Mutational analysis of a minibinder against L-dopachrome isomerase

The target is L-dopachrome isomerase from Clostridia.

Target sequence: MPYINLKTTKKVSDEKCEAIKTAFGKAIETFPGKTEAWLMVGIDDGARLWFKGDASSDSAIVDVELLGTTTNEYAEKMTAVVCDILNRELEISPDRIYVKYREYDKWGWNGQNF

Starting binder sequence: SFNSPRYQRLKREVRRLVEDLKAALRRQDLDAAVRELDEFLEGIAGGEEDAFYEVFELLAKHANSPDPDIRAAVARLREKVQELLQQFLRELLQ

Folding the sequences together gives this model.
Amino acid sequence: MPYINLKTTKKVSDEKCEAIKTAFGKAIETFPGKTEAWLMVGIDDGARLWFKGDASSDSAIVDVELLGTTTNEYAEKMTAVVCDILNRELEISPDRIYVKYREYDKWGWNGQNF
Amino acid sequence: SFNSPRYQRLKREVRRLVEDLKAALRRQDLDAAVRELDEFLEGIAGGEEDAFYEVFELLAKHANSPDPDIRAAVARLREKVQELLQQFLRELLQ
């Protein structure tokens, strides 16, 4: 059970939202057992972000949240994939991209927990 | 990789409860749901995490069945599937 949220200074067209959603769907497969079938993707575009006190260049922060556990090795591979996606689709420099990971032991759906 | 004694015990209990639910569903001519439960058993044998989520969908569809045998079997299976999924997630990367 995974969730990926992108928050970025860039304004993201509907076409690019679709492209990023599709690319994140493939990217979540970096984690064993995770697929797009239960993935939720969120995109918050046009956000007010300062990185190192600066907003003159675009930036992004990505939250990757999982039911279950992962390793630093899989998370680091995911970081590389996410940075490549955002650089390709949005022309955001990887040195202005954060990717964060959180593991959950409780996850609700349809009024109950898994 | 899914070979702990605890995982194997939980999997046996889930398989037994699946057979109980299948019997109740067959008595109500719900053959599509029976096939979905067989797909679940195949999925967990193959180590497929999504098989758990798909069975939660199936159980949700039948949780309020007018048949009390189906309701009871759903509730029992759901509880054990939760336990098995939690153990599966602990062992997925081992």

Structures and outcomes are computed rather than measured, with each effect drawn from a comparison of predicted interfaces.

Variant 1 changes F to R at position 56, in helix 3 of the binder, and predicted affinity decreases sharply against the starting baseline. Binder F56 rests against target F114, whereas the arginine variant cannot be placed reliably on the target. A charged group is probably a poor partner for this aromatic ring.

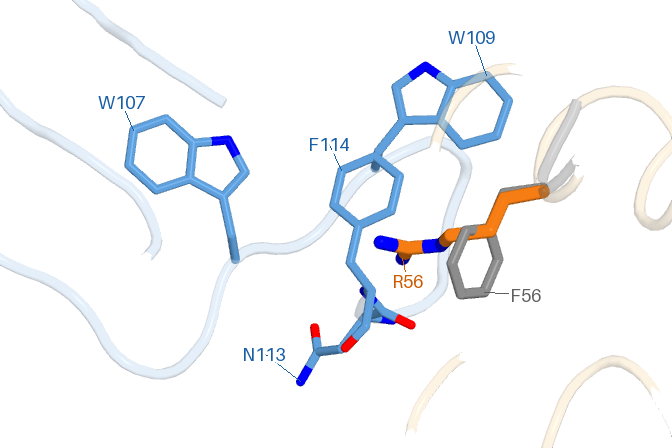
F to R at position 56, overlaid on the earlier pose near target W107, W109, N113 and F114, with the old side chain gray, the new one orange and target residues blue. These views use one predicted model apiece and draw its polar contacts as dashes; only those that persist from model to model count as bonds in the text.

Variant 2 combines D to N at position 50, A to Q at position 60 and L to Q at position 92. Predicted binding is improved, and this becomes the baseline. In helix 3, binder N50 keeps the hydrogen bond to target T35, while Q60 hydrogen-bonds to target N110 and Q112 where alanine only grazed N110. In helix 4, binder Q92 turns a marginal contact with target P32 into a hydrogen bond to its backbone. The long amides plausibly reach unused polar partners, although no mutation is isolated here.

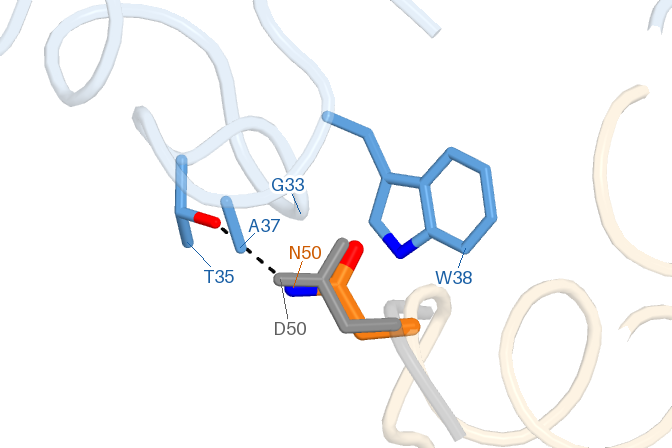
D to N at position 50, with target G33, T35, A37 and W38.

Variant 3, A to E at position 63 in helix 3, leaves predicted binding essentially unchanged and is not kept. Alanine has no stable target contact. Glutamate gains a hydrogen bond to target Q112, but binder Q60 loses its own bond to that residue, so the two effects may cancel.

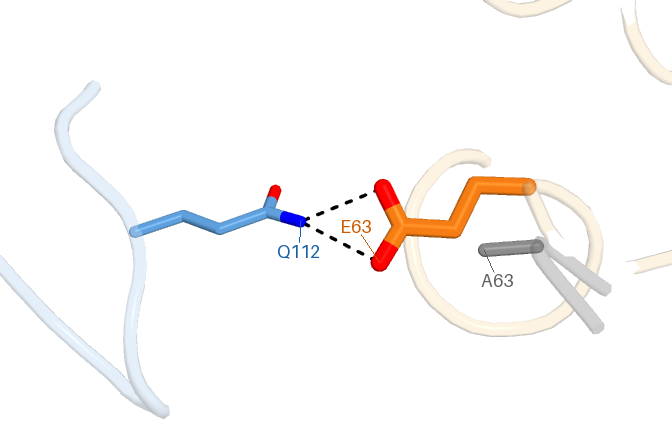
A to E at position 63, with target Q112.

Variant 4 carries F to Y at position 56, R to S at position 78 and L to R at position 93. Predicted affinity decreases, and the baseline stays. Binder Y56 still meets target F114, but serine in helix 4 gives up the arginine's hydrogen bonds to target Q112 and the N113 backbone. Binder loop residue 93 shifts from target P32 and T70 to T69. The lost reach at position 78 is one possible cause.

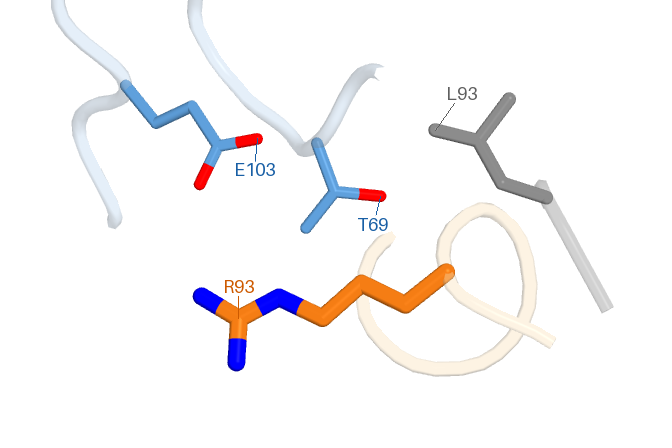
L to R at position 93, with target T69 and E103 and the old binder overlaid on the new pose.

In variant 5, E to T at position 49 in helix 3, predicted binding is greatly reduced. Binder E49 forms a salt bridge with target K34, hydrogen-bonds to the M1 backbone and lies against G33 and K34. With threonine, no dependable binding mode emerges, suggesting that this site needs the glutamate's charge, its length or both.

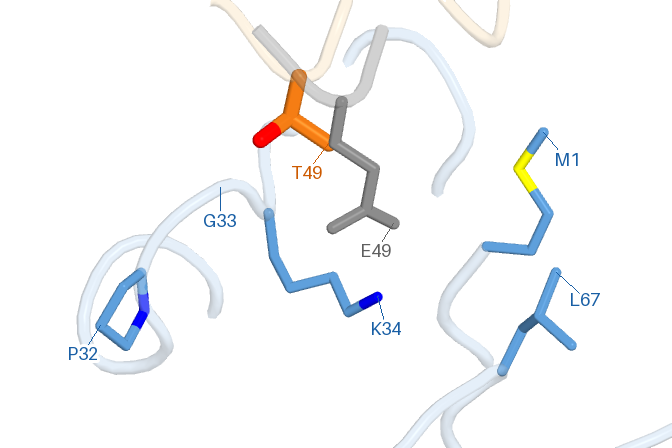
E to T at position 49, with target M1, P32, G33, K34 and L67.

Variant 6 introduces F to I at position 56, E to L at position 57 and L to A at position 93, and predicted affinity decreases. Binder I56 and L57 preserve the contacts with target F114 and W109, respectively. Binder A93 stays on target T70 but trades P32 for T69, and binder Q60 loses its bond to the target N110 backbone. These modest shifts do not single out a cause.

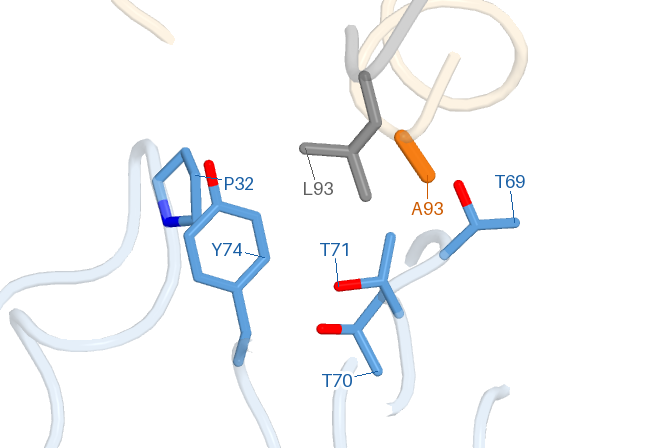
L to A at position 93, with target P32, T69, T70, T71 and Y74.

Variant 7 changes N to S at position 50, with a large decrease in predicted affinity. The hydrogen bond to target T35 disappears, probably because serine is too short to reach it. The disturbance extends along the binder helix: E49 no longer packs against target K34, Y53 loses its bond to the target M1 backbone, and Q60 loses its bond to target Q112.

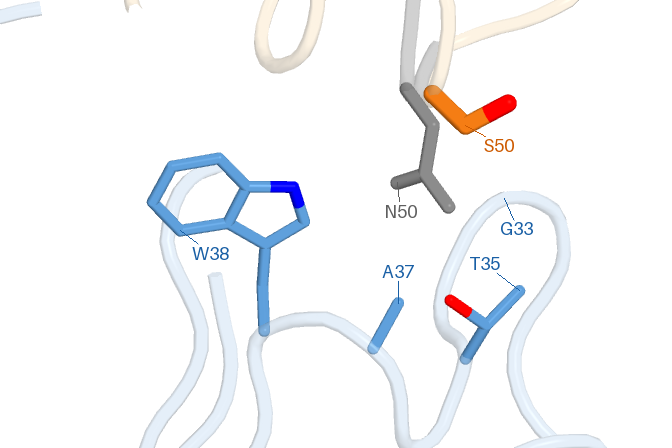
N to S at position 50, with target G33, T35, A37 and W38.

With E to D at position 54 in helix 3, variant 8 shows about the same predicted binding and is not adopted. Aspartate hydrogen-bonds to target W38, which glutamate only brushes. Binder Q60 meanwhile loses its packing against target N110 and its bond to Q112, which may offset the gain.

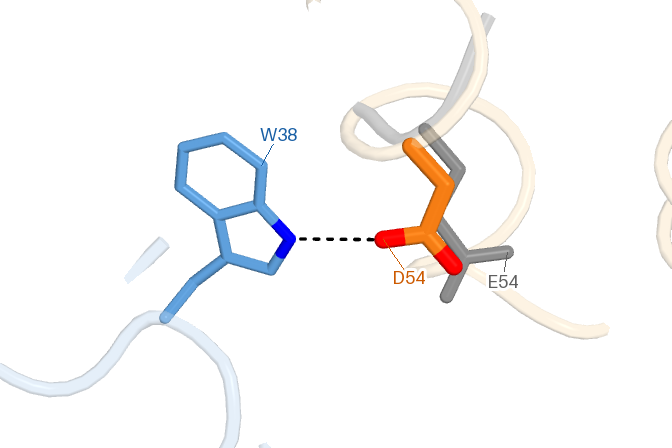
E to D at position 54, with target W38.

Variant 9 combines Q to F at position 60, L to I at position 89 and L to M at position 93. Predicted binding is strongly reduced. Binder F60 lies against target W109 and Q112 but cannot make the glutamine's hydrogen bonds. In helix 4, binder I89 keeps target G68 and loses L67, while binder M93 adds target Y74. Binder Y53 and L85 also part from target L67 and F114, respectively, so both polar and hydrophobic losses may contribute.

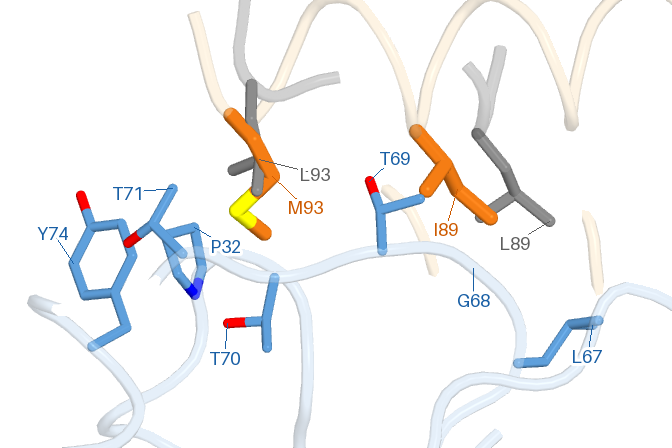
L to M at position 93 and L to I at position 89, with target P32, L67, G68, T69, T70, T71 and Y74.

Variant 10 has N to D at position 50, Q to A at position 60 and L to P at position 93, and predicted affinity decreases. Binder D50 still bonds to target T35, but A60 offers only packing against target W109 in place of the bonds to N110 and Q112. Proline scarcely reaches the target, and neighboring binder Q92 loses its bond to the target P32 backbone. The result is consistent with a role for the glutamines' hydrogen bonds.

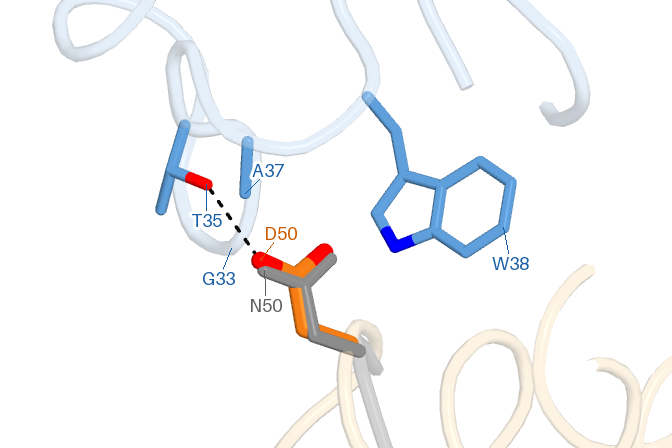
N to D at position 50, with target G33, T35, A37 and W38.

Variant 11 makes the mutations E to Q at position 49, E to A at position 57 and Q to W at position 82. Predicted affinity falls steeply, and the modelled complex is too uncertain to assign contacts. In the baseline, binder E49 pairs with target K34, E57 touches target W109, and Q82 in helix 4 engages target F114 and the N113 backbone. Neutralizing the salt bridge may matter, as may the tryptophan's bulk.

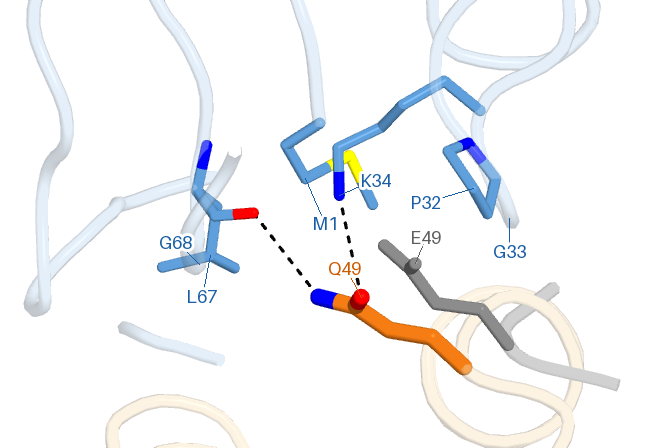
E to Q at position 49, with target M1, P32, G33, K34, L67 and G68.

In variant 12, N to T at position 50, Y to F at position 53 and R to T at position 78 together reduce predicted binding severely. No trustworthy arrangement of the complex is found. The replaced side chains all make hydrogen bonds in the baseline: binder N50 to target T35, Y53 to the target M1 backbone, and R78 to target Q112 and N113. Losing these could explain the result, but the contributions cannot be separated.

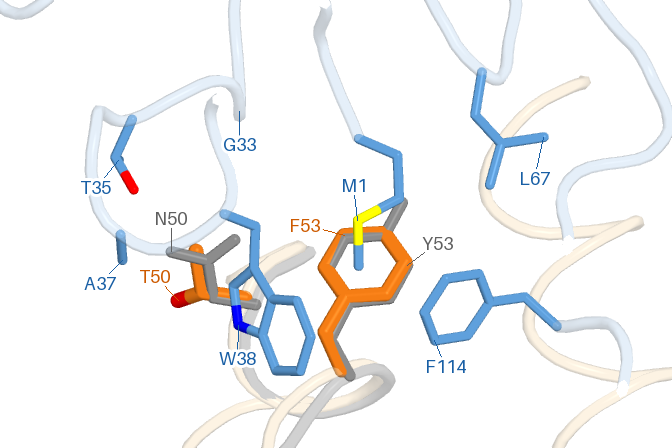
Y to F at position 53 and N to T at position 50, with target M1, G33, T35, A37, W38, L67 and F114.

Variant 13 carries N to H at position 50, E to Y at position 54 and L to M at position 93. Predicted affinity decreases greatly, and the binder's placement becomes uncertain. The rings at positions 50 and 54 may crowd target T35 and W38, which the baseline meets with slimmer side chains, though no new contacts are available to confirm this.

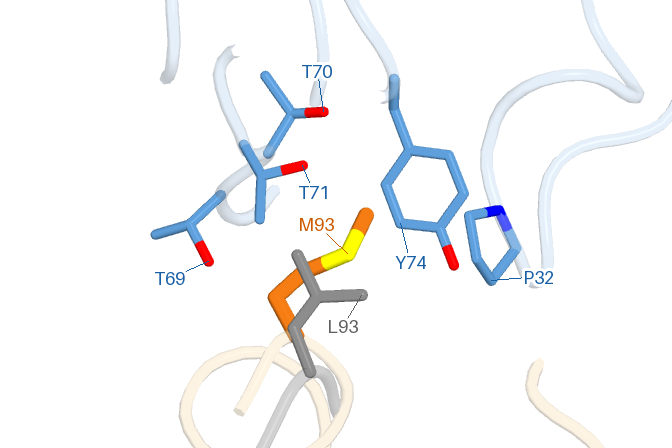
L to M at position 93, with target P32, T69, T70, T71 and Y74.

Variant 14 changes Y to M at position 53 in helix 3, and predicted binding is much reduced. Methionine retains the tyrosine's packing against target M1, W38 and F114 but lacks its contact with L67 and its hydrogen bond to the M1 backbone. Hydrophobic character alone appears insufficient in this pocket.

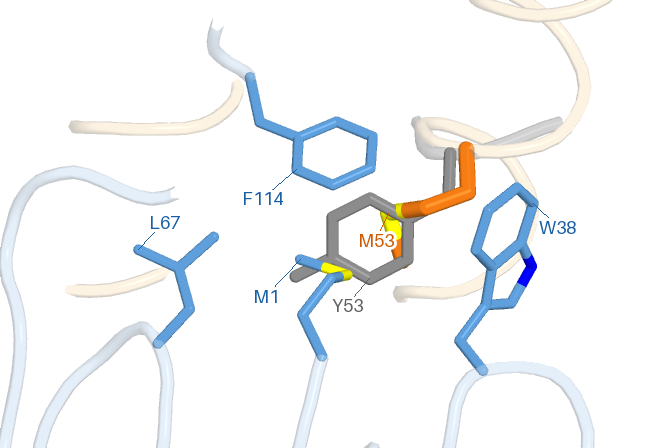
Y to M at position 53, with target M1, W38, L67 and F114.

Variant 15 changes R to Y at position 78, and predicted affinity increases, making it the baseline. Tyrosine keeps the packing against target Q112 and the bond to the N113 backbone, while dropping the bond to Q112. Binder Q60 gains contact with target W109 and loses its bond to the N110 backbone. The contacts do not clearly explain the gain, although a rigid ring may cost less to hold in place than a flexible arginine.

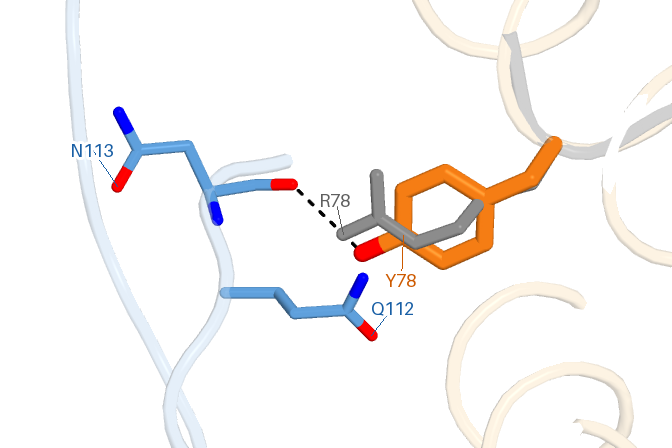
R to Y at position 78, with target Q112 and N113.

Variant 16 combines E to N at position 54, F to M at position 56 and L to N at position 93. Predicted binding is improved, and all three mutations enter the baseline. Binder N54 gains a hydrogen bond to target W38, M56 maintains the packing against target F114, and N93 exchanges contacts with target P32 and T70 for a bond to the T69 backbone. Binder E57 also settles against target W38. The new polar contacts may help, but no mutation can be credited alone.

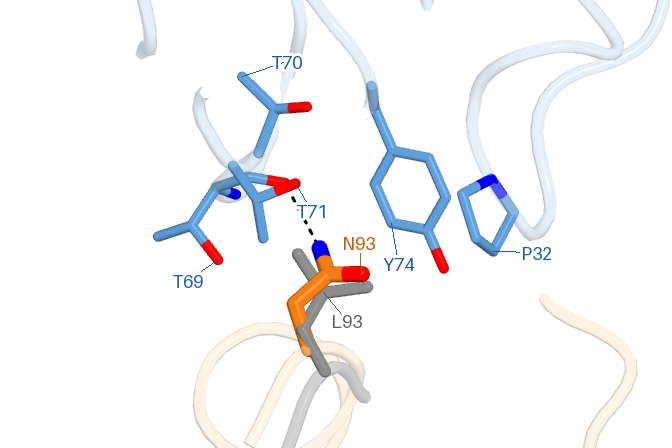
L to N at position 93, with target P32, T69, T70, T71 and Y74.

For variant 17, Y to R at position 53, predicted affinity drops sharply. Arginine still meets target M1, W38 and F114, but loses L67 and bonds to the backbone of G33 instead of M1. Its positive charge sits close to target K34, where repulsion is likely, and binder E49 also loses its bond to the target M1 backbone.

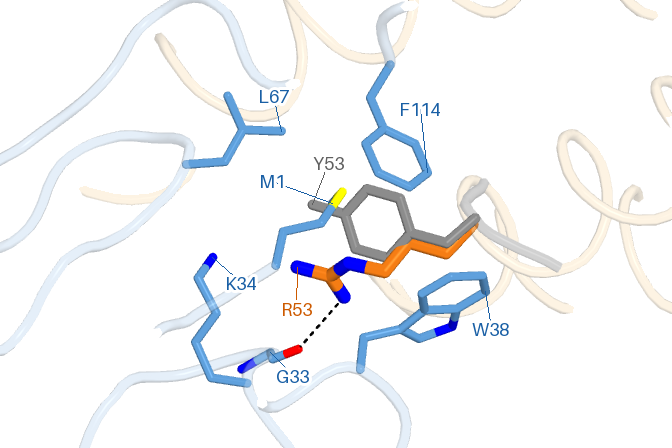
Y to R at position 53, with target M1, G33, K34, W38, L67 and F114.

Variant 18 introduces Y to G at position 53, Q to S at position 86 and Q to D at position 92. Predicted binding is heavily reduced, with no well-defined complex. Binder Q86 in helix 4 has no persistent target contact in the baseline, and Q92 bonds to the target P32 backbone. Removing the tyrosine side chain from its pocket is the likeliest cause, given the single mutations at position 53.

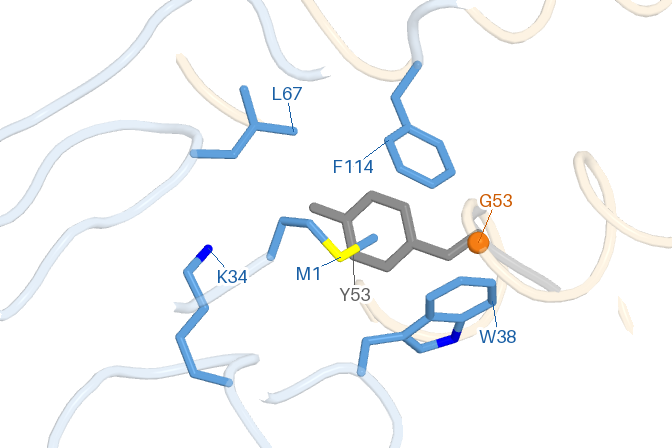
Y to G at position 53, overlaid on the earlier pose, with target M1, K34, W38, L67 and F114.

Variant 19, N to D at position 50, has little effect on predicted affinity, so the baseline keeps asparagine. Both side chains hydrogen-bond to target T35, suggesting that shape and reach matter more than charge. By inference, the gain in variant 2 probably comes from position 60, position 92 or both.

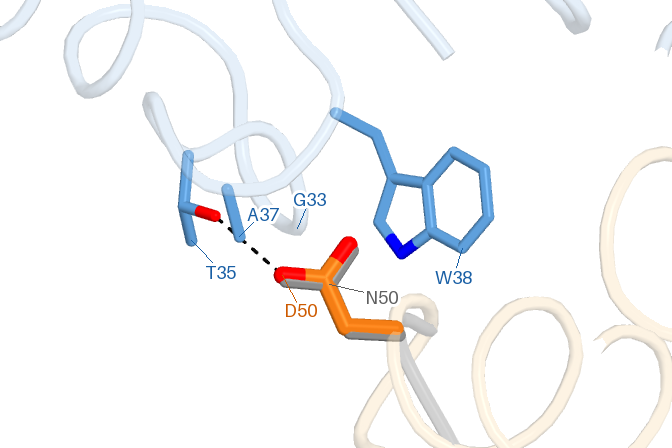
N to D at position 50, with target G33, T35, A37 and W38.

The best design overall is variant 16, with predicted binding far better than that of the starting binder. It carries N50, Q60 and Q92 from variant 2, Y78 from variant 15, and its own N54, M56 and N93.

Final binder sequence: SFNSPRYQRLKREVRRLVEDLKAALRRQDLDAAVRELDEFLEGIAGGEENAFYNVMELLQKHANSPDPDIRAAVARLYEKVQELLQQFLREQNQ

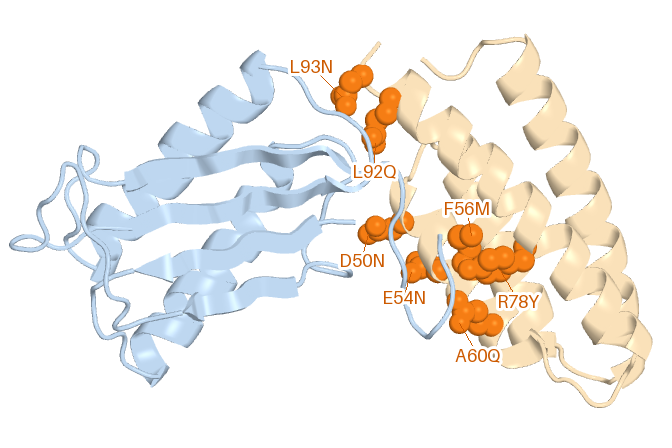
The final complex, with the target pale blue, the binder pale orange and side chains that differ from the start as orange spheres.

The predictions favor a binder anchored by helix 3, with glutamate at position 49 to pair with target K34 and tyrosine at position 53 to sit among target M1, W38, L67 and F114. Both also hydrogen-bond to the target M1 backbone. Position 50 suits asparagine or aspartate facing target T35, and position 56 suits a nonpolar phenylalanine or methionine against target F114. On helix 4, tyrosine is preferred to arginine at position 78 and joins binder Q82 in bonding to the target N113 backbone, while the retained binder L85 and L89 cover target F114 and L67. Around this core, the predictions favor amides at positions 54, 60, 92 and 93, which hydrogen-bond to target W38, N110, Q112 and the backbones of P32 and T69, although that support comes from combined mutations.

The changes to avoid are arginine at position 53 or 56, methionine at position 53, and shorter side chains at positions 49 and 50. An added hydrogen bond also brings little predicted benefit when an existing one is lost in exchange.